Engineer: Which surface of the target does this binder cover?

Analyst: A mostly helical face of PatD, the heterocyst frequency control protein from Mastigocoleus, with a hydrophobic patch, several charged side chains and an adjoining loop. All structures and outcomes here are computed, not measured.

Engineer: The target sequence is: MSLYFEKYNLFANLLNQMREELDSSQTNIDKQKLRQAFISLKHFYLEEILSAKTDIVNNSYFQREQSYLTEISKQMRLLEMDITFFQGARQIATLRGRFASIHQRLSTLLEYCDNLTQSTDRENS

The starting minibinder, 86 residues long, is: SLKEKIKKSKEMIEKLKKNPPKTFNEFMDALIEIIKKSPLPMEVAEKLVEFLKKGPLSKEEIEEMLEGLLEYMEEHLEELEEELNQ

The predicted pose of the binder on its target:
């Protein structure tokens, strides 16, 4: 596995940790813990995913990565708003709906990371 | 007054439901109006402004954001109504 794609495995670890925190908190949702987890996730994304440079040109993996980064950016932007709305939710039905939305976005982001690391495995095998 | 805040929030929610914005410019205008007239917490208003600054959204992204925003505003309206009845 090349070092170039190691960052997506690390990002996936943070995403999964956040999703596990959601799963463990279903009866006692810790809004502040969730917000802090998102701040850490966003910081890693900005510093390690978006700011990473690549010199690979005319590489189909680079073009595929850029397509996924567009979708990841979209999900991160929407996830931030879901976290923001979650902080203000008080009704059980609203909390459950926001919980489900956040959980689904984390799962989608994990799927994107898995797809990117599968491409790396094919290239290096 | 609390009654006036409730009235403005109801009007804003109804307006959005009847004529939801379909373009990014329409969405931006609607959010600015909500920030000015709706009794949203300051930190939520700040996040909405930051969100608008990150650039245009697709129609699908606008619809997702609107759904979440409307749900949030309806919850907040219920909170205001509970305060009035206390």
């Amino acid at each position: 596995m090349s070092l170039y794609f190691e960052k997506y495995n690390l990002f996936a670890n943070l995403l999964n940790q956040m999703r596990e925190e959601l799963d463990s908190s279903q009866t006692n949702i810790d809004k502040q813990k969730l917000r802090q987890a998102f701040i850490s996730l966003k910081h890693f994304y900005l510093e390690e995913i978006l700011s990473a440079k690549t010199d690979i040109v005319n590489n189909s993996y680079f073009q595929r990565e850029q397509s996924y980064l567009t979708e990841i950016s979209k999900q991160m932007r929407l996830l931030e708003m879901d976290i923001t709305f979650f902080q203000g939710a008080r009704q059980i039905a609203t909390l459950r709906g926001r919980f489900a939305s956040i959980h689904q976005r984390l799962s989608t982001l994990l799927e994107y990371c898995d797809n990117l690391t599968q491409s790396t495995d094919r290239e290096n095998s | 007054s609390l009654k006036e805040k409730i009235k403005k929030s109801k009007e804003m929610i109804e307006k959005l439901k009847k004529n939801p914005p379909k373009t990014f410019n329409e969405f931006m205008d609607a959010l600015i109006e909500i920030i000015k007239k709706s009794p949203l917490p300051m930190e939520v208003a700040e996040k909405l402004v930051e969100f608008l600054k990150k650039g245009p959204l697709s129609k699908e992204e606008i619809e997702e954001m609107l759904e979440g925003l409307l749900e949030y505003m309806e919850e907040h309206l219920e909170e205001l109504e509970e305060e009035l009845n206390q």

Each variant is compared with the parent sequence, the best design so far. Do Glu61Arg and Glu82Leu together leave predicted binding better or worse?

Analyst: Much worse. In the parent sequence, binder Glu61 on helix 4 rests against target Lys74, while binder Glu82 only grazes target Gln91. The variant cannot be placed reliably. Arginine may be repelled by that lysine, but the two replacements cannot be judged separately.

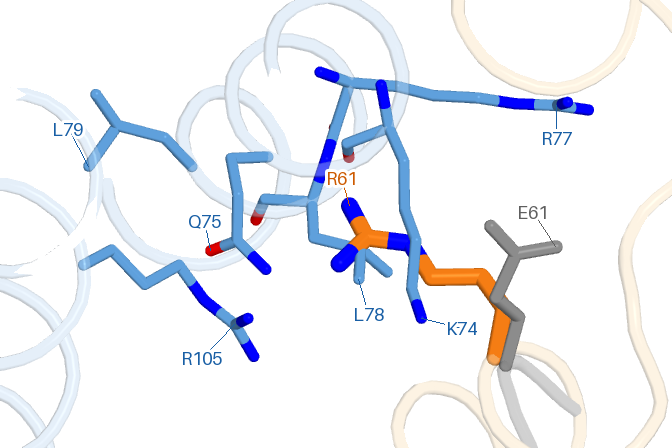
Glu61Arg overlaid on the parent pose near target Lys74 and Arg77, with the old side chain gray, the new one orange and target residues blue. In every panel, a dashed line is a polar contact in that particular model; only those that persist from model to model count as bonds in the text.

Engineer: Is the binder predicted to bind worse after Phe51Ile?

Analyst: Yes, worse. Binder Phe51 on helix 3 lies against target Arg77 and Met81, and its backbone hydrogen-bonds to that arginine. With isoleucine the pose is uncertain. Hydrophobicity alone seems insufficient, so the broad ring may matter.

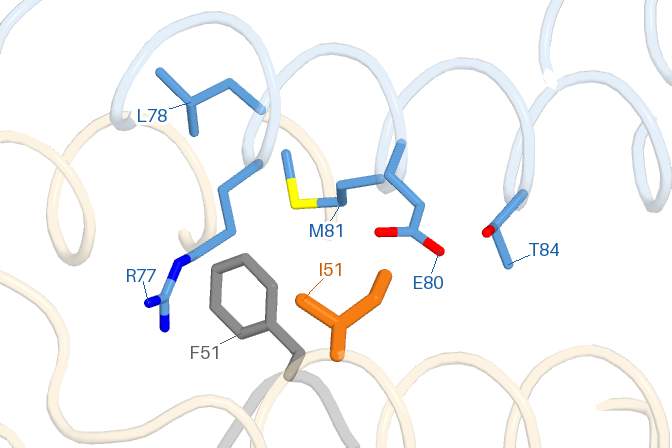
Phe51Ile near target Arg77, Leu78 and Met81.

Engineer: Tighter or looser predicted binding after Lys47Tyr?

Analyst: Far looser. Binder Lys47 on helix 3 forms a salt bridge with target Glu80 and lies along target Met81 and Thr84. No dependable pose emerges for tyrosine, which lacks both the charge and the flexibility that probably suit this spot.

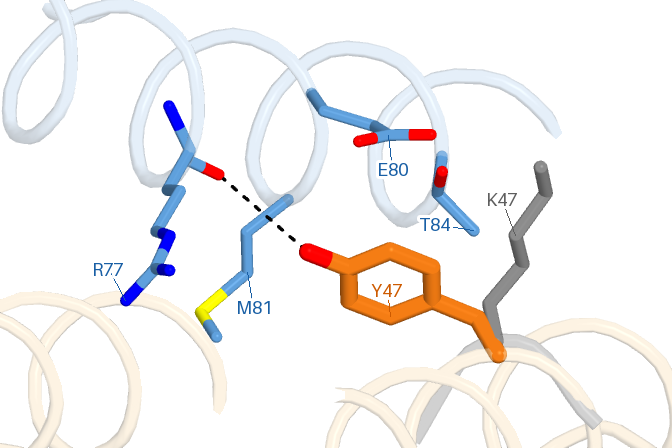
Lys47Tyr near target Glu80, Met81 and Thr84.

Engineer: Is Met65Asn a favourable change for modelled binding?

Analyst: No, strongly unfavourable. Binder Met65 on helix 4 nestles against target Met81 and Phe85. The variant's placement is unresolved, but a short polar amide presumably covers this greasy patch poorly.

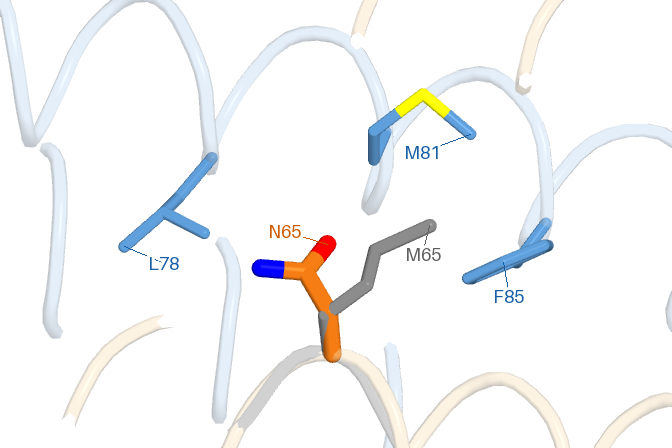
Met65Asn overlaid on the parent pose near target Leu78, Met81 and Phe85.

Engineer: Would Lys54Ser strengthen the predicted grip?

Analyst: Yes, greatly. Binder Lys54, in a loop, pairs with target Glu80 and touches target Arg77, but sits near the like charge of target Lys42. Serine gives up the salt bridge and hydrogen-bonds to Arg77 while still resting against it. Elsewhere, binder Glu43 gains a salt bridge with target Arg35, and binder Phe51 loses its backbone hydrogen bond. Relief of repulsion plausibly contributes. Ser54 joins the parent sequence.

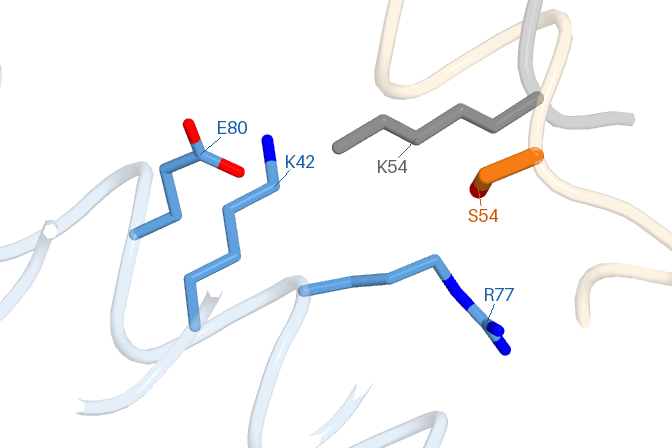
Lys54Ser near target Lys42, Arg77 and Glu80.

Engineer: Does Leu69Asn weaken predicted binding?

Analyst: Yes, severely. Binder Leu69 on helix 4 leans on target Phe85. Asparagine yields no trustworthy pose, suggesting that the ring needs a nonpolar partner here.

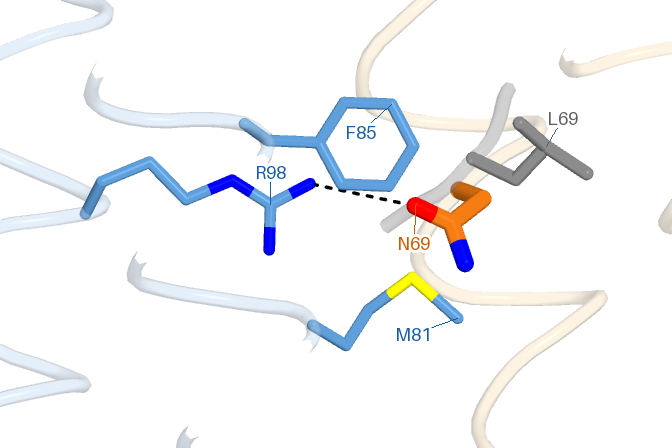
Leu69Asn near target Met81, Phe85 and Arg98.

Engineer: Does Phe51Ala leave modelled binding better or worse?

Analyst: Much worse. Binder Phe51 now spans target Arg77, Leu78 and Met81, whereas alanine scarcely reaches Arg77 and Met81. Binder Met65 picks up contact with target Leu78, apparently too little to make up for the missing ring.

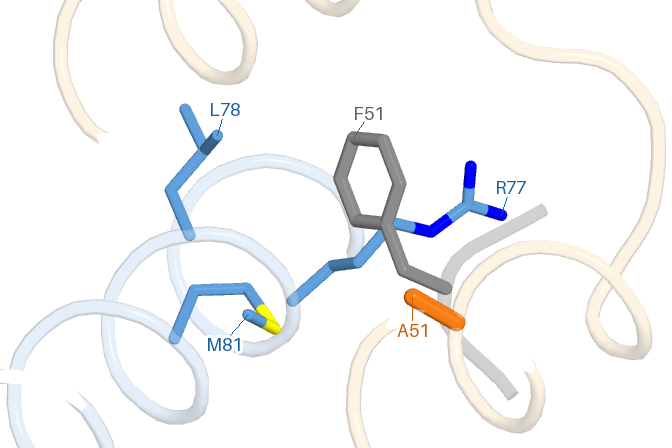
Phe51Ala near target Arg77, Leu78 and Met81.

Engineer: Is predicted binding poorer after Glu78Lys?

Analyst: Yes, poorer. Binder Glu78 on helix 4 hydrogen-bonds to target Gln91, which lysine only brushes. Losing that bond may account for the decline.

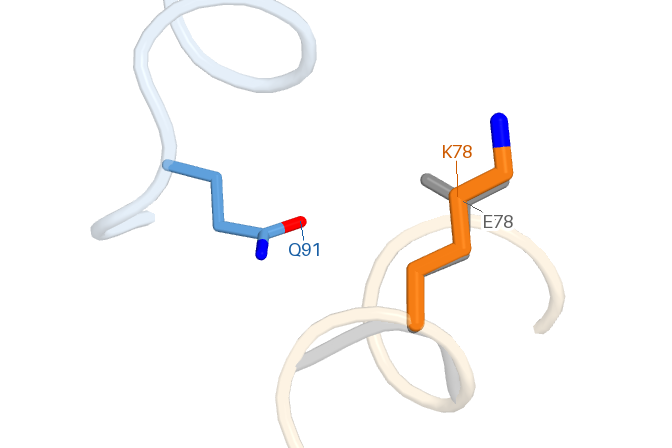
Glu78Lys near target Gln91, with the old binder overlaid on the new pose.

Engineer: Tighter or looser in the prediction with Glu61Lys and Leu69Gln?

Analyst: Far looser. Binder Glu61 now touches target Lys74 and Leu78 and forms a salt bridge with target Arg77, while binder Leu69 covers target Phe85. The variant has no reliable pose. Reversing the charge or making the packing residue polar could each be responsible.

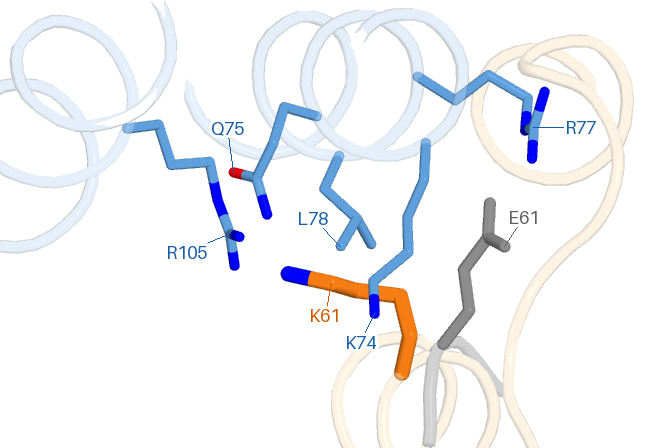
Glu61Lys overlaid on the parent pose near target Lys74, Arg77 and Leu78.

Engineer: Does Glu79His favour predicted binding?

Analyst: Yes, it is favourable. Binder Glu79 on helix 4 forms a salt bridge with Arg90 in the target's loop. Histidine stays against that arginine and hydrogen-bonds to it instead, while binder Phe51 loses contact with target Met81. These contacts do not clearly explain the gain. His79 is carried forward.

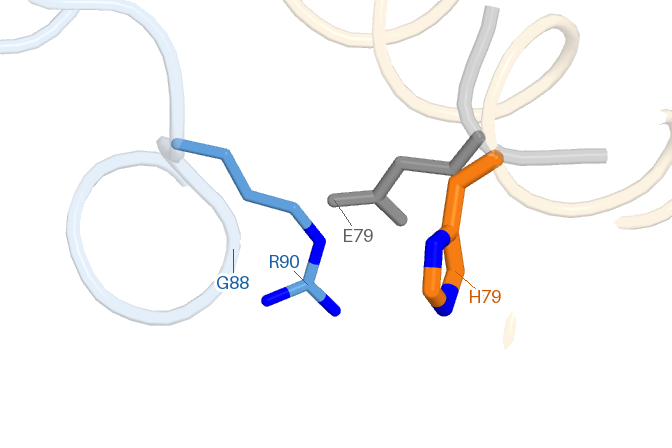
Glu79His near target Gly88 and Arg90.

Engineer: Would Glu75Lys strengthen the modelled hold on the target?

Analyst: No, it weakens it greatly. Binder Glu75 on helix 4 fits against target Ala89, Arg90, Gln91 and Thr94, hydrogen-bonding to the backbone of Arg90 and Gln91 and to Thr94. Lysine keeps only a hydrogen bond and packing with Gln91. This site probably wants an acceptor for its backbone NH groups, and lysine's side chain can only donate.

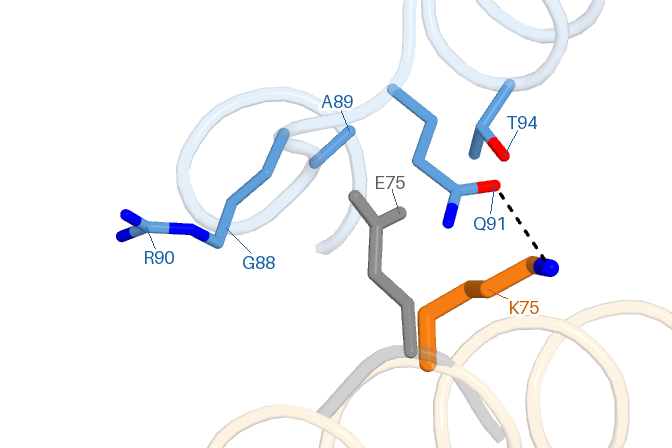
Glu75Lys near target Ala89, Arg90, Gln91 and Thr94.

Engineer: Do Glu71Asp and Glu75Asp together make for weaker predicted binding?

Analyst: No, stronger. On helix 4, binder Glu71 hardly reaches target Arg98 in the parent sequence, whereas Asp71 forms a salt bridge with it. Binder Asp75 preserves the glutamate's network at the loop. Binder Phe51 regains target Met81 and binder Tyr72 meets target Gly88, though binder Gly68 loses a backbone hydrogen bond to Arg98. Shorter acids may seat the helix better, but neither earns the credit alone. Both are kept.

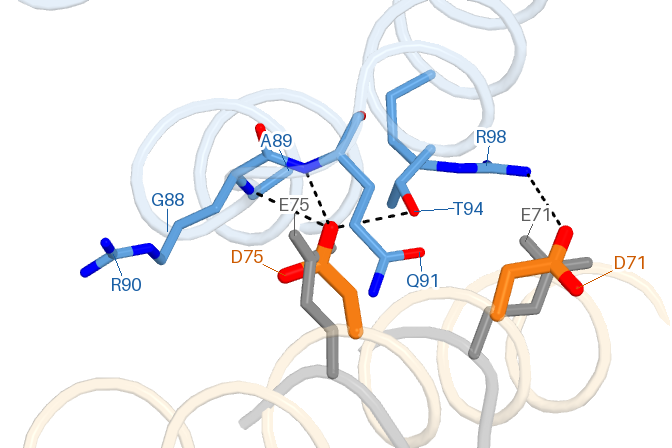
Glu71Asp and Glu75Asp near target Arg90, Gln91, Thr94 and Arg98.

Engineer: Is predicted binding better or worse with Phe51Arg and Gly68Pro?

Analyst: Much worse. Binder Arg51 keeps contact with target Met81 but trades target Arg77 and Leu78 for a salt bridge with target Glu80. Binder Lys47 loses its own bridge to Glu80, and binder Glu43 its bridge to target Arg35, though binder Glu60 gains one with target Lys74. Binder Pro68 presses on target Phe85 and Arg98, which glycine only skims, but proline may distort helix 4. Either replacement could be at fault.

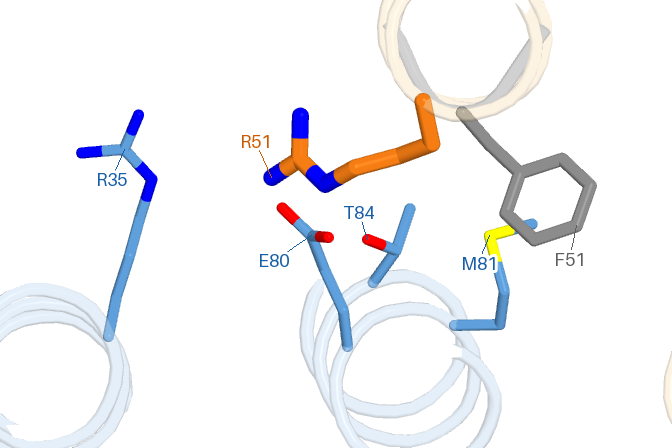
Phe51Arg near target Glu80 and Met81, with the old binder overlaid on the new pose.

Engineer: Is the binder expected to bind worse after Tyr72Glu?

Analyst: Yes, far worse. Binder Tyr72 on helix 4 covers target Phe85 and Gly88, while glutamate reaches only Phe85. Putting a charge against that ring and losing aromatic surface are likely both costly.

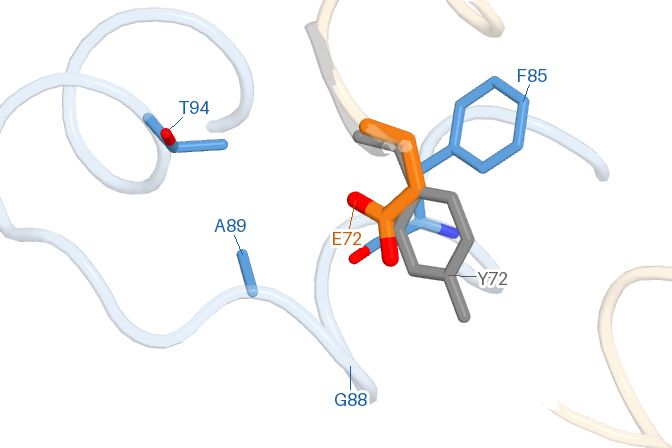
Tyr72Glu near target Phe85 and Gly88.

Engineer: Tighter or looser modelled binding after Gly68Glu and His79Glu?

Analyst: Far looser. Unlike glycine, binder Glu68 lies against target Phe85 and forms salt bridges with target Arg98 and Arg105, but it approaches the like charge of target Asp82. Binder Glu79 swaps histidine's hydrogen bond to target Arg90 for a salt bridge and bonds to the loop's backbone, while binder Asp75 loses target Ala89. Crowding or repulsion at 68 may hurt, but glutamate at 79 already fared worse than histidine, so the blame cannot be assigned.

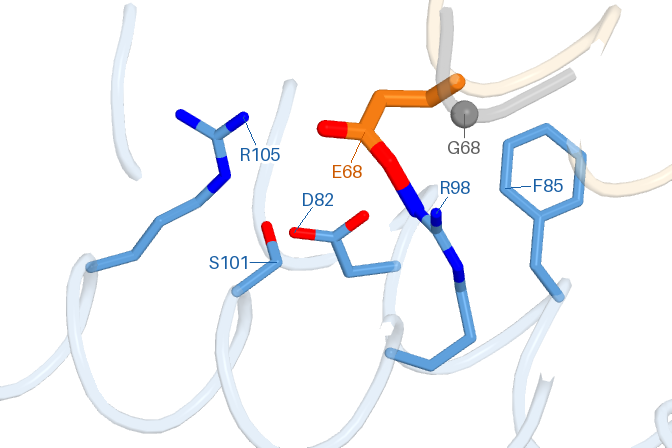
Gly68Glu near target Asp82, Phe85, Arg98 and Arg105.

Engineer: Are Phe51Lys and Leu69Asn together favourable for predicted binding?

Analyst: No, strongly unfavourable. Binder Phe51 ordinarily covers target Arg77, Leu78 and Met81, and binder Leu69 covers target Phe85. With both made polar, the complex cannot be modelled with confidence. Leu69Asn is very damaging alone, so the lysine's share is unknown.

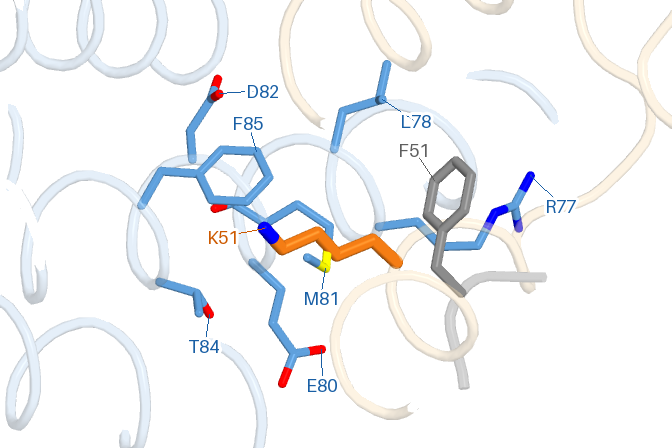
Phe51Lys overlaid on the parent pose near target Arg77, Leu78 and Met81.

Engineer: Which design comes out best overall?

Analyst: The one carrying Lys54Ser, Glu71Asp, Glu75Asp and Glu79His. It is predicted to bind far better than the start, with a confidently modelled interface. Its sequence is: SLKEKIKKSKEMIEKLKKNPPKTFNEFMDALIEIIKKSPLPMEVAEKLVEFLKSGPLSKEEIEEMLEGLLDYMEDHLEHLEEELNQ

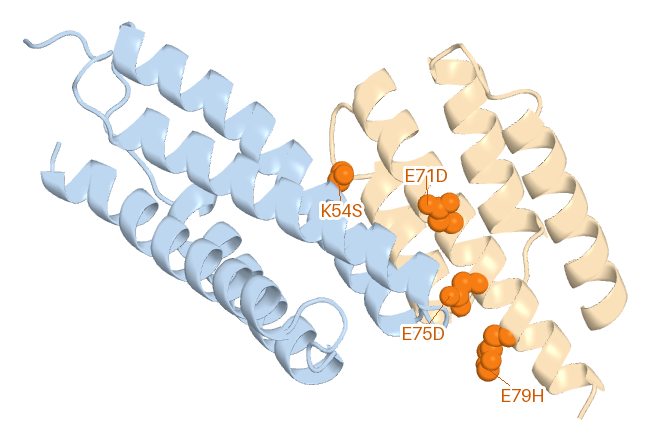
The final complex, with the target pale blue, the binder pale orange and side chains that differ from the start as orange spheres.

Engineer: What does this target want from a binder?

Analyst: The predictions favour covering target Leu78, Met81 and Phe85 with substantial hydrophobic side chains: binder Phe51, Met65, Leu69 and Tyr72. Around them, they favour binder Lys47 against target Glu80 and a small, neutral hydrogen-bonding residue at binder position 54 beside target Arg77. At the target's loop, they favour an acid at binder position 75, glutamate over lysine at 78 and histidine over glutamate at 79. Acids at binder positions 61 and 71 complement target Arg77 and Arg98, and Gly68 seems worth keeping, though these three are only changed in pairs.

The predictions argue against shrinking the hydrophobic residues or making them polar, putting positive charge at binder positions 54, 75 or 78, and assuming that an extra salt bridge is an improvement.